Nanobody design against an IS110-like transposase domain

An aspartate near the end of a target helix offered a negative charge at this site, beside a short glycine and phenylalanine loop. The target was the Transposase IS110-like N-terminal domain-containing protein from Clostridia, possibly a single domain of it.

Target sequence: MNAVGIDVSKGKSMVAALRPFGEIVAKPFEVPHTSSGFHQLVDQLSSLDGSTRIIMEHTGRYYEPMARWLSDSGFFVSTVNPKLIKDYGNNTLRKVKTDKADSVKIARYALDNWQDLRQYTSMDIIRNQLKIMNHQFSFYMK

Starting nanobody: DVQLQESGGGLVQAGGSLRLSCAASGSILSLFLLGWWRQAPGKEREFVARINRKGITNLADSVKGRFTISIDSAENTLALQMNRLKPEDTAVYYCFAPDDDRYWGQGTQVTVSS

Nanobody positions were numbered sequentially along the chain. The aspartate, target D72, met the nanobody's CDR3 and framework, while CDR1 and CDR2 faced a helix bearing target H39, V42, D43 and S46. All structures and binding effects here were computed, and would need experiments to confirm them. Each candidate carried swaps in the nanobody and was compared with the incumbent, the best design up to then.

1. F32Q replaced a CDR1 ring resting on target H39 and V42. R50K replaced a CDR2 arginine that hydrogen-bonded to target S46 and the S73 backbone and lay against F75. The candidate was predicted to bind far more weakly, and could not be placed reliably. Lysine keeps the charge but has fewer hydrogen-bonding arms, although either swap could have been responsible.

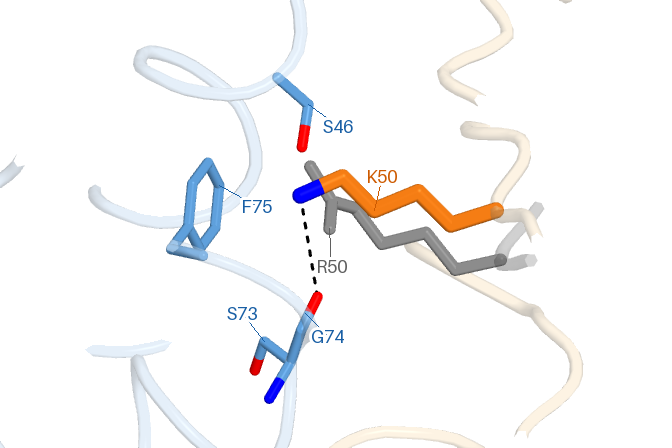
R50K beside target S46, S73, G74 and F75, with the old side chain gray, the new one orange and target residues blue. Throughout, dashed lines are the polar contacts of just the one model drawn; the text follows the consensus of the predictions, so the two can differ.

2. R50Y exchanged the same arginine for an aromatic, while N58S shortened a CDR2 residue bonded to the target's S46 backbone. Predicted binding was much weaker, with no dependable pose. Both hydrogen-bond partners of S46 had changed together, which may have loosened that edge.

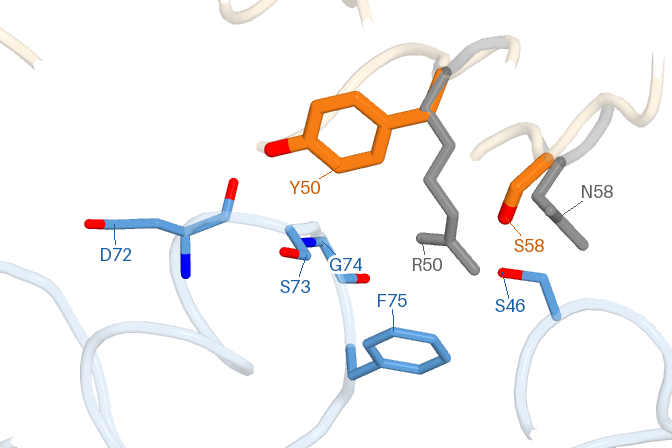
R50Y and N58S, laid onto the earlier pose, near target S46, D72, S73, G74 and F75.

3. F32N put a small amide in place of the ring touching target H39 and V42, and R50K again altered the link to S46, S73 and F75. This pair was predicted to bind far more weakly, its position uncertain. Lysine was common to candidates 1 and 3, but was never tested alone.

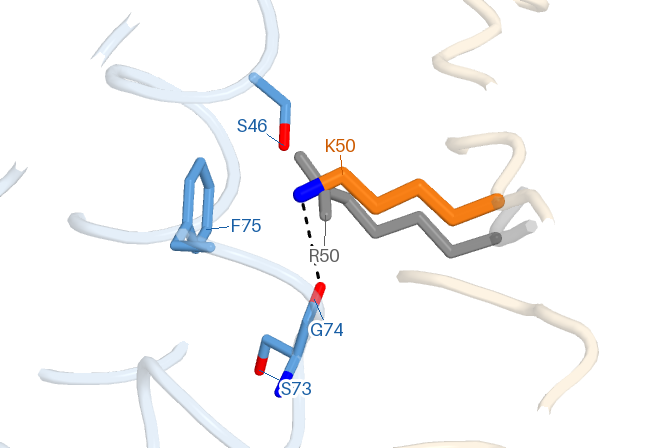
R50K with target S46, S73, G74 and F75.

4. R50D alone reversed the charge of the residue bridging target S46 and S73. The predicted result was much weaker binding and no trustworthy pose. Aspartate is short and cannot donate a hydrogen bond to a backbone carbonyl, so it probably could not maintain the bridge.

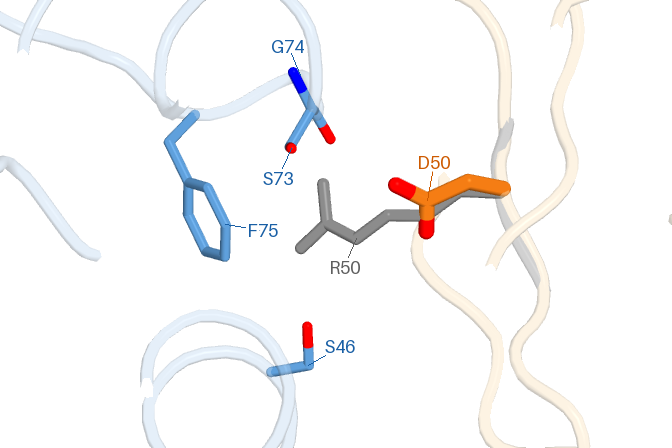
R50D, laid onto the earlier pose, near target S46, S73, G74 and F75.

5. R102N removed a CDR3 arginine that formed a salt bridge with target D72 but also sat near the like charge of R68. The candidate was predicted to bind far more weakly. No reliable arrangement emerged, and asparagine may have offered too little to replace the D72 contact in this version of the loop.

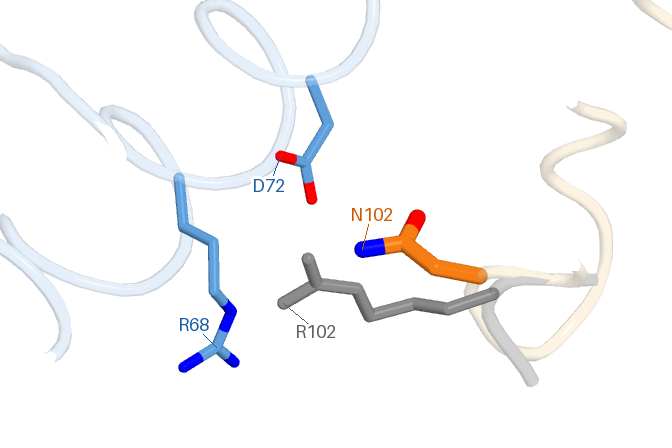
R102N, laid onto the earlier pose, near target R68 and D72.

6. R102D placed an acid at the same spot between target R68 and D72. Modelled binding was much weaker, and the pose was unresolved. Any attraction to R68 may have been outweighed by repulsion from D72.

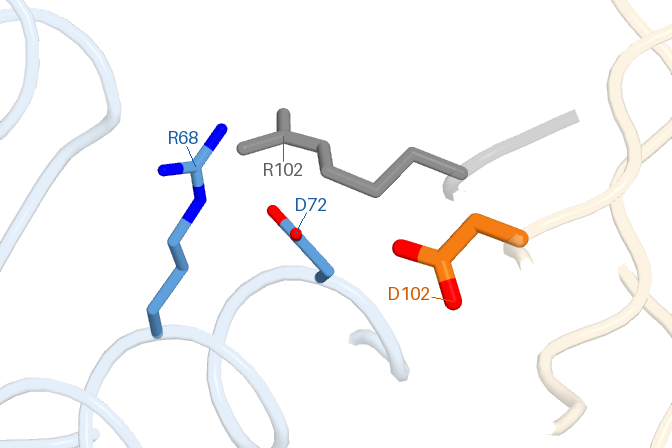
R102D with target R68 and D72.

7. N52D charged a CDR2 amide that hydrogen-bonded to target D43. The nanobody was predicted to bind more weakly. D52 now sat near another carboxylate, and nanobody N58 lost its bond to the target's S46 backbone. Trading a donor for a repelling charge was the likely cause.

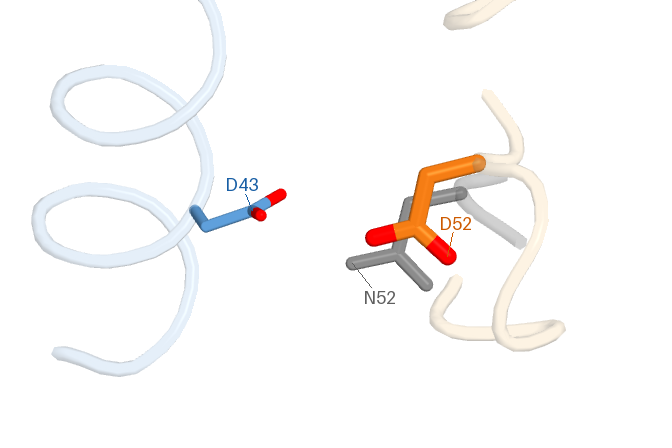
N52D with target D43.

8. D99L replaced a CDR3 acid that only grazed target H39 and W69. Weaker binding was predicted. L99 touched H39 and V42 and made a backbone hydrogen bond to H39, but CDR2 rearranged. Nanobody R50 traded its bonds to target S46 and S73 for one to the G74 backbone, and N52 left D43 for S46 and S47. That shift may have cost more than leucine gained.

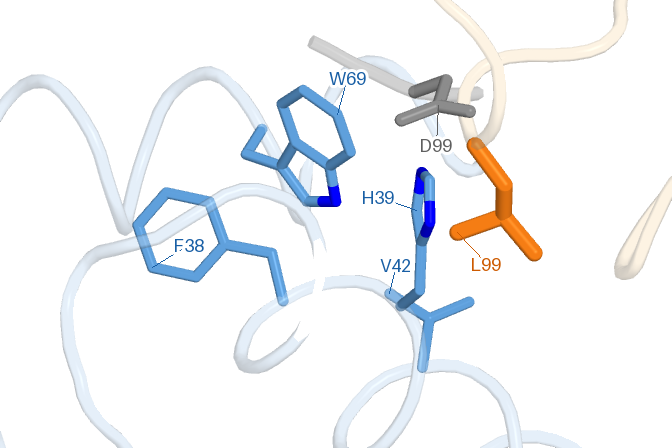
D99L near target F38, H39, V42 and W69, with the old binder laid onto the new pose.

9. R50L removed the polar head that bonded to target S46 and S73, and F96L shrank a CDR3 ring lying against D72. Together they were predicted to bind far more weakly, with no credible placement. Leucine's inability to make those bonds could explain it, though the two swaps were not separated.

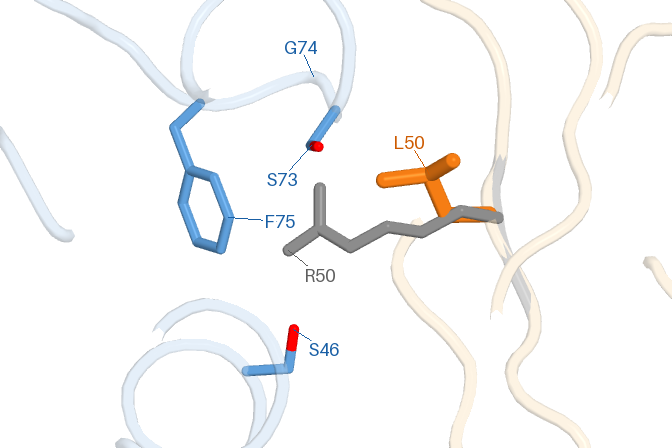
R50L, laid onto the earlier pose, near target S46, S73, G74 and F75.

10. F32H substituted a smaller, polar ring for the one against target H39 and V42. This candidate was predicted to bind more tightly and became the incumbent. H32 kept only the H39 contact, while nanobody R102 settled against target R68. Histidine may suit a surface next to the charged D43, but the contacts did not clearly explain the gain.

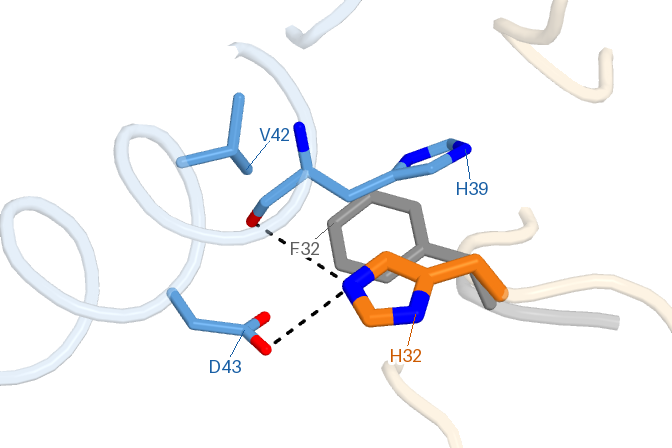
F32H with target H39, V42 and D43.

11. I56Q changed a CDR2 residue that just reached target S46, and P98I changed a CDR3 proline that, in the incumbent, brushed H39, W69 and S73. Tighter binding was predicted, and both swaps were carried forward. Q56 lay against S46 and hydrogen-bonded to its backbone, while I98 nestled against W69, D72 and S73. Nanobody D99 gained a backbone bond to target H39, and F96 left D72. Both new side chains plausibly filled loose spots, so neither could take sole credit.

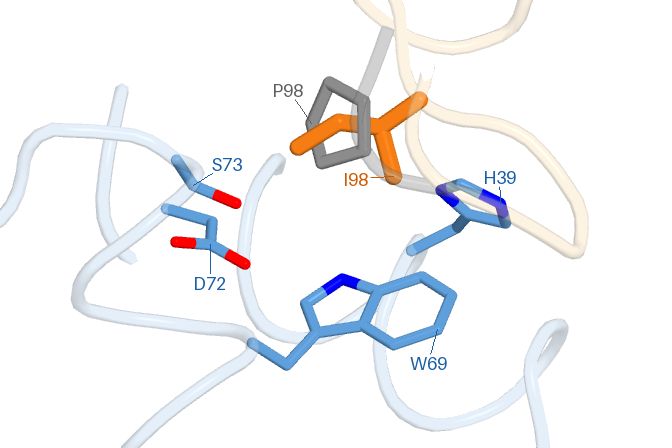
P98I with target H39, W69, D72 and S73.

12. D99L was applied to the new incumbent, where D99 held target H39 through a backbone hydrogen bond. It was predicted to bind far more weakly. That bond survived, but nanobody I98 lost contact with target D72 and D100 lost its bond to S35. Leucine added no packing and may have unsettled its neighbours.

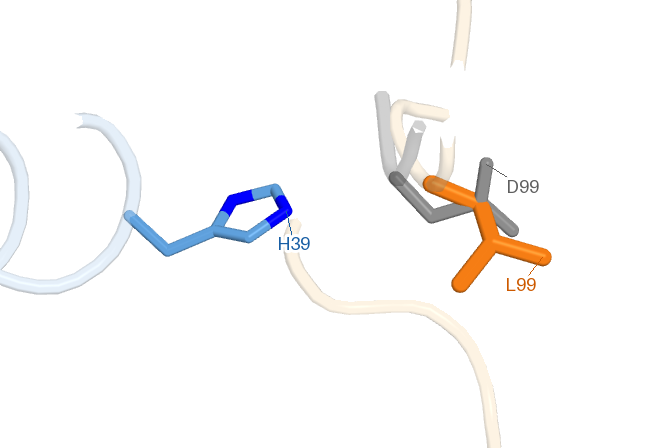
D99L with target H39.

13. R102T shortened the arginine that now lay against target R68 and D72, repelled by the first and salt-bridged to the second. The swap was predicted to tighten binding and entered the incumbent. T102 touched D72 and hydrogen-bonded to it. Nanobody I98 gained contact with target H39, while W37 left S71. Threonine probably served D72 without placing a charge beside R68. Asparagine had been tried before the swaps at 32, 56 and 98, so either shape or context could explain their difference.

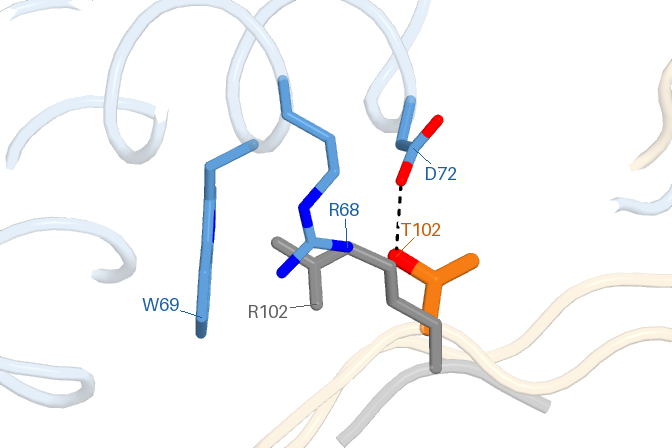
R102T with target R68, W69 and D72.

14. H32N removed the ring against target H39, and I98Y enlarged the residue seated among H39, W69, D72 and S73. Predicted binding was far weaker, and no pose was convincing. Tyrosine may have been too bulky, but the lost ring could also have mattered.

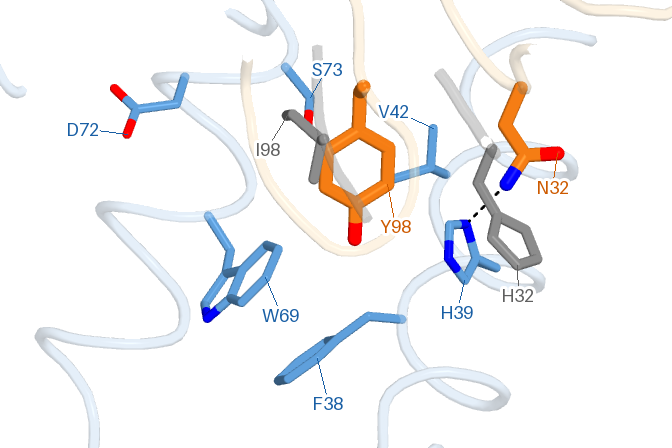
I98Y and H32N near target F38, H39, V42, W69, D72 and S73.

15. H32N, at the contact with target H39, was paired with L33V, which trimmed a CDR1 leucine touching V42 and S73. The candidate was predicted to bind much more weakly. N32 still met H39, but V33 only skimmed H39 and V42. Nanobody Q56 lost its hold on target S46, although D99 gained a backbone bond to S35. The two smaller side chains may have left this patch underfilled.

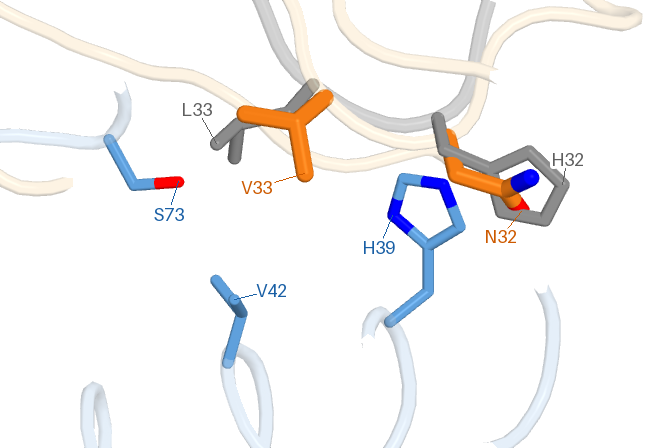
L33V and H32N near target H39, V42 and S73.

16. L33S and I98N made two hydrophobic residues polar, the first touching target V42 and S73, the second H39, W69, D72 and S73. Far weaker binding was predicted, without a settled pose. The pair probably stripped too much nonpolar surface from the middle of the interface.

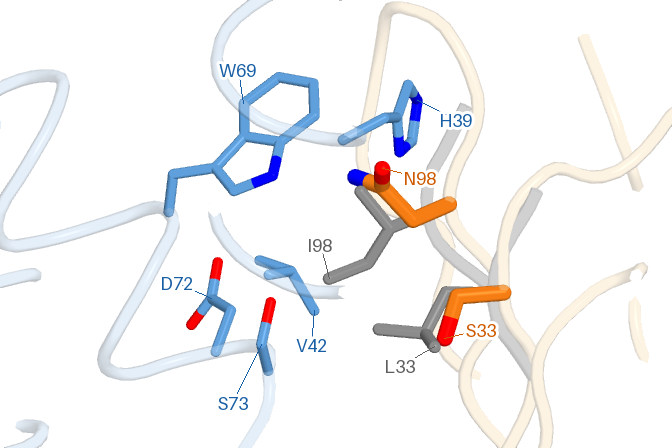
I98N and L33S, laid onto the earlier pose, near target H39, V42, W69, D72 and S73.

17. D99L again changed the residue whose backbone bonded to target H39, now with T102 present. It was predicted to bind about as tightly as the incumbent, which stayed. The backbone bond remained, and nanobody I98 lost its H39 contact. The contacts did not explain why leucine was tolerated here, and it had helped in none of its three settings.

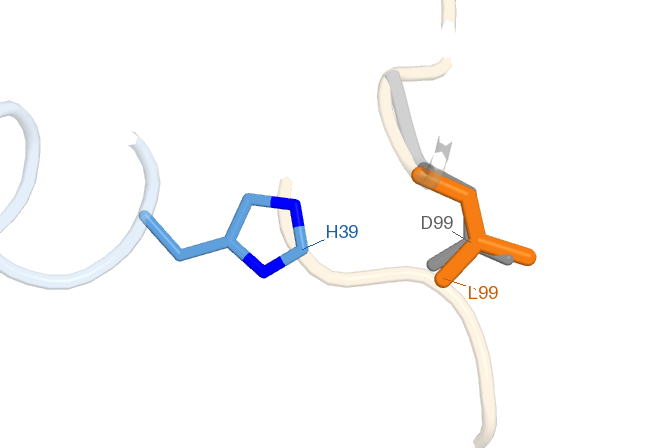
D99L beside target H39.

The best design overall was candidate 13, carrying F32H, I56Q, P98I and R102T. It was predicted to bind far more tightly than the start, with a confidently modelled interface.

Final nanobody: DVQLQESGGGLVQAGGSLRLSCAASGSILSLHLLGWWRQAPGKEREFVARINRKGQTNLADSVKGRFTISIDSAENTLALQMNRLKPEDTAVYYCFAIDDDTYWGQGTQVTVSS

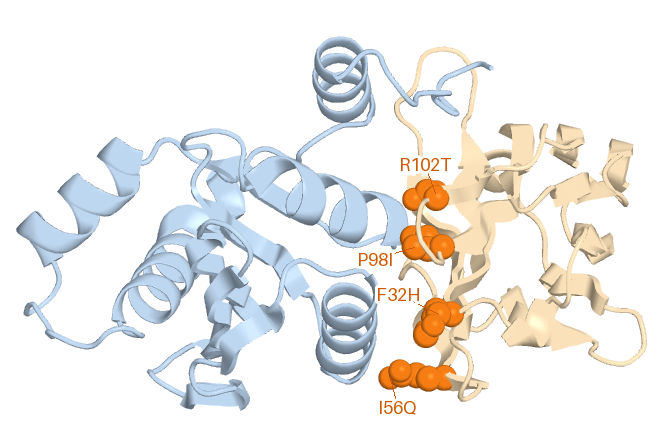
The whole final complex, with the target pale blue, the binder pale orange and side chains that differ from the start as orange spheres.

The predictions favored a hydrophobic centre with hydrogen bonds around it. Nanobody L33 and I98 covered the patch formed by target H39, V42, W69 and S73, with the H32 ring against H39. In CDR2, R50 bridged target S46 and S73, the neutral N52 met D43, and the amides Q56 and N58 bonded to the S46 backbone. Target D72 was best served by the small hydroxyl-bearing T102, while nanobody D101 paired with target R68. Framework W37 and F47 lay over target G74, and E44 reached T121 and S122, though these were never varied.

The predictions also favored keeping R50, since every candidate lacking it fared far worse, and avoiding acids at 52 and 102, which faced target acids. Leucine at 99 offered no benefit. Smaller or polar residues at 33, tyrosine or asparagine at 98 and amides at 32 all looked unfavorable, but that evidence came only from paired swaps.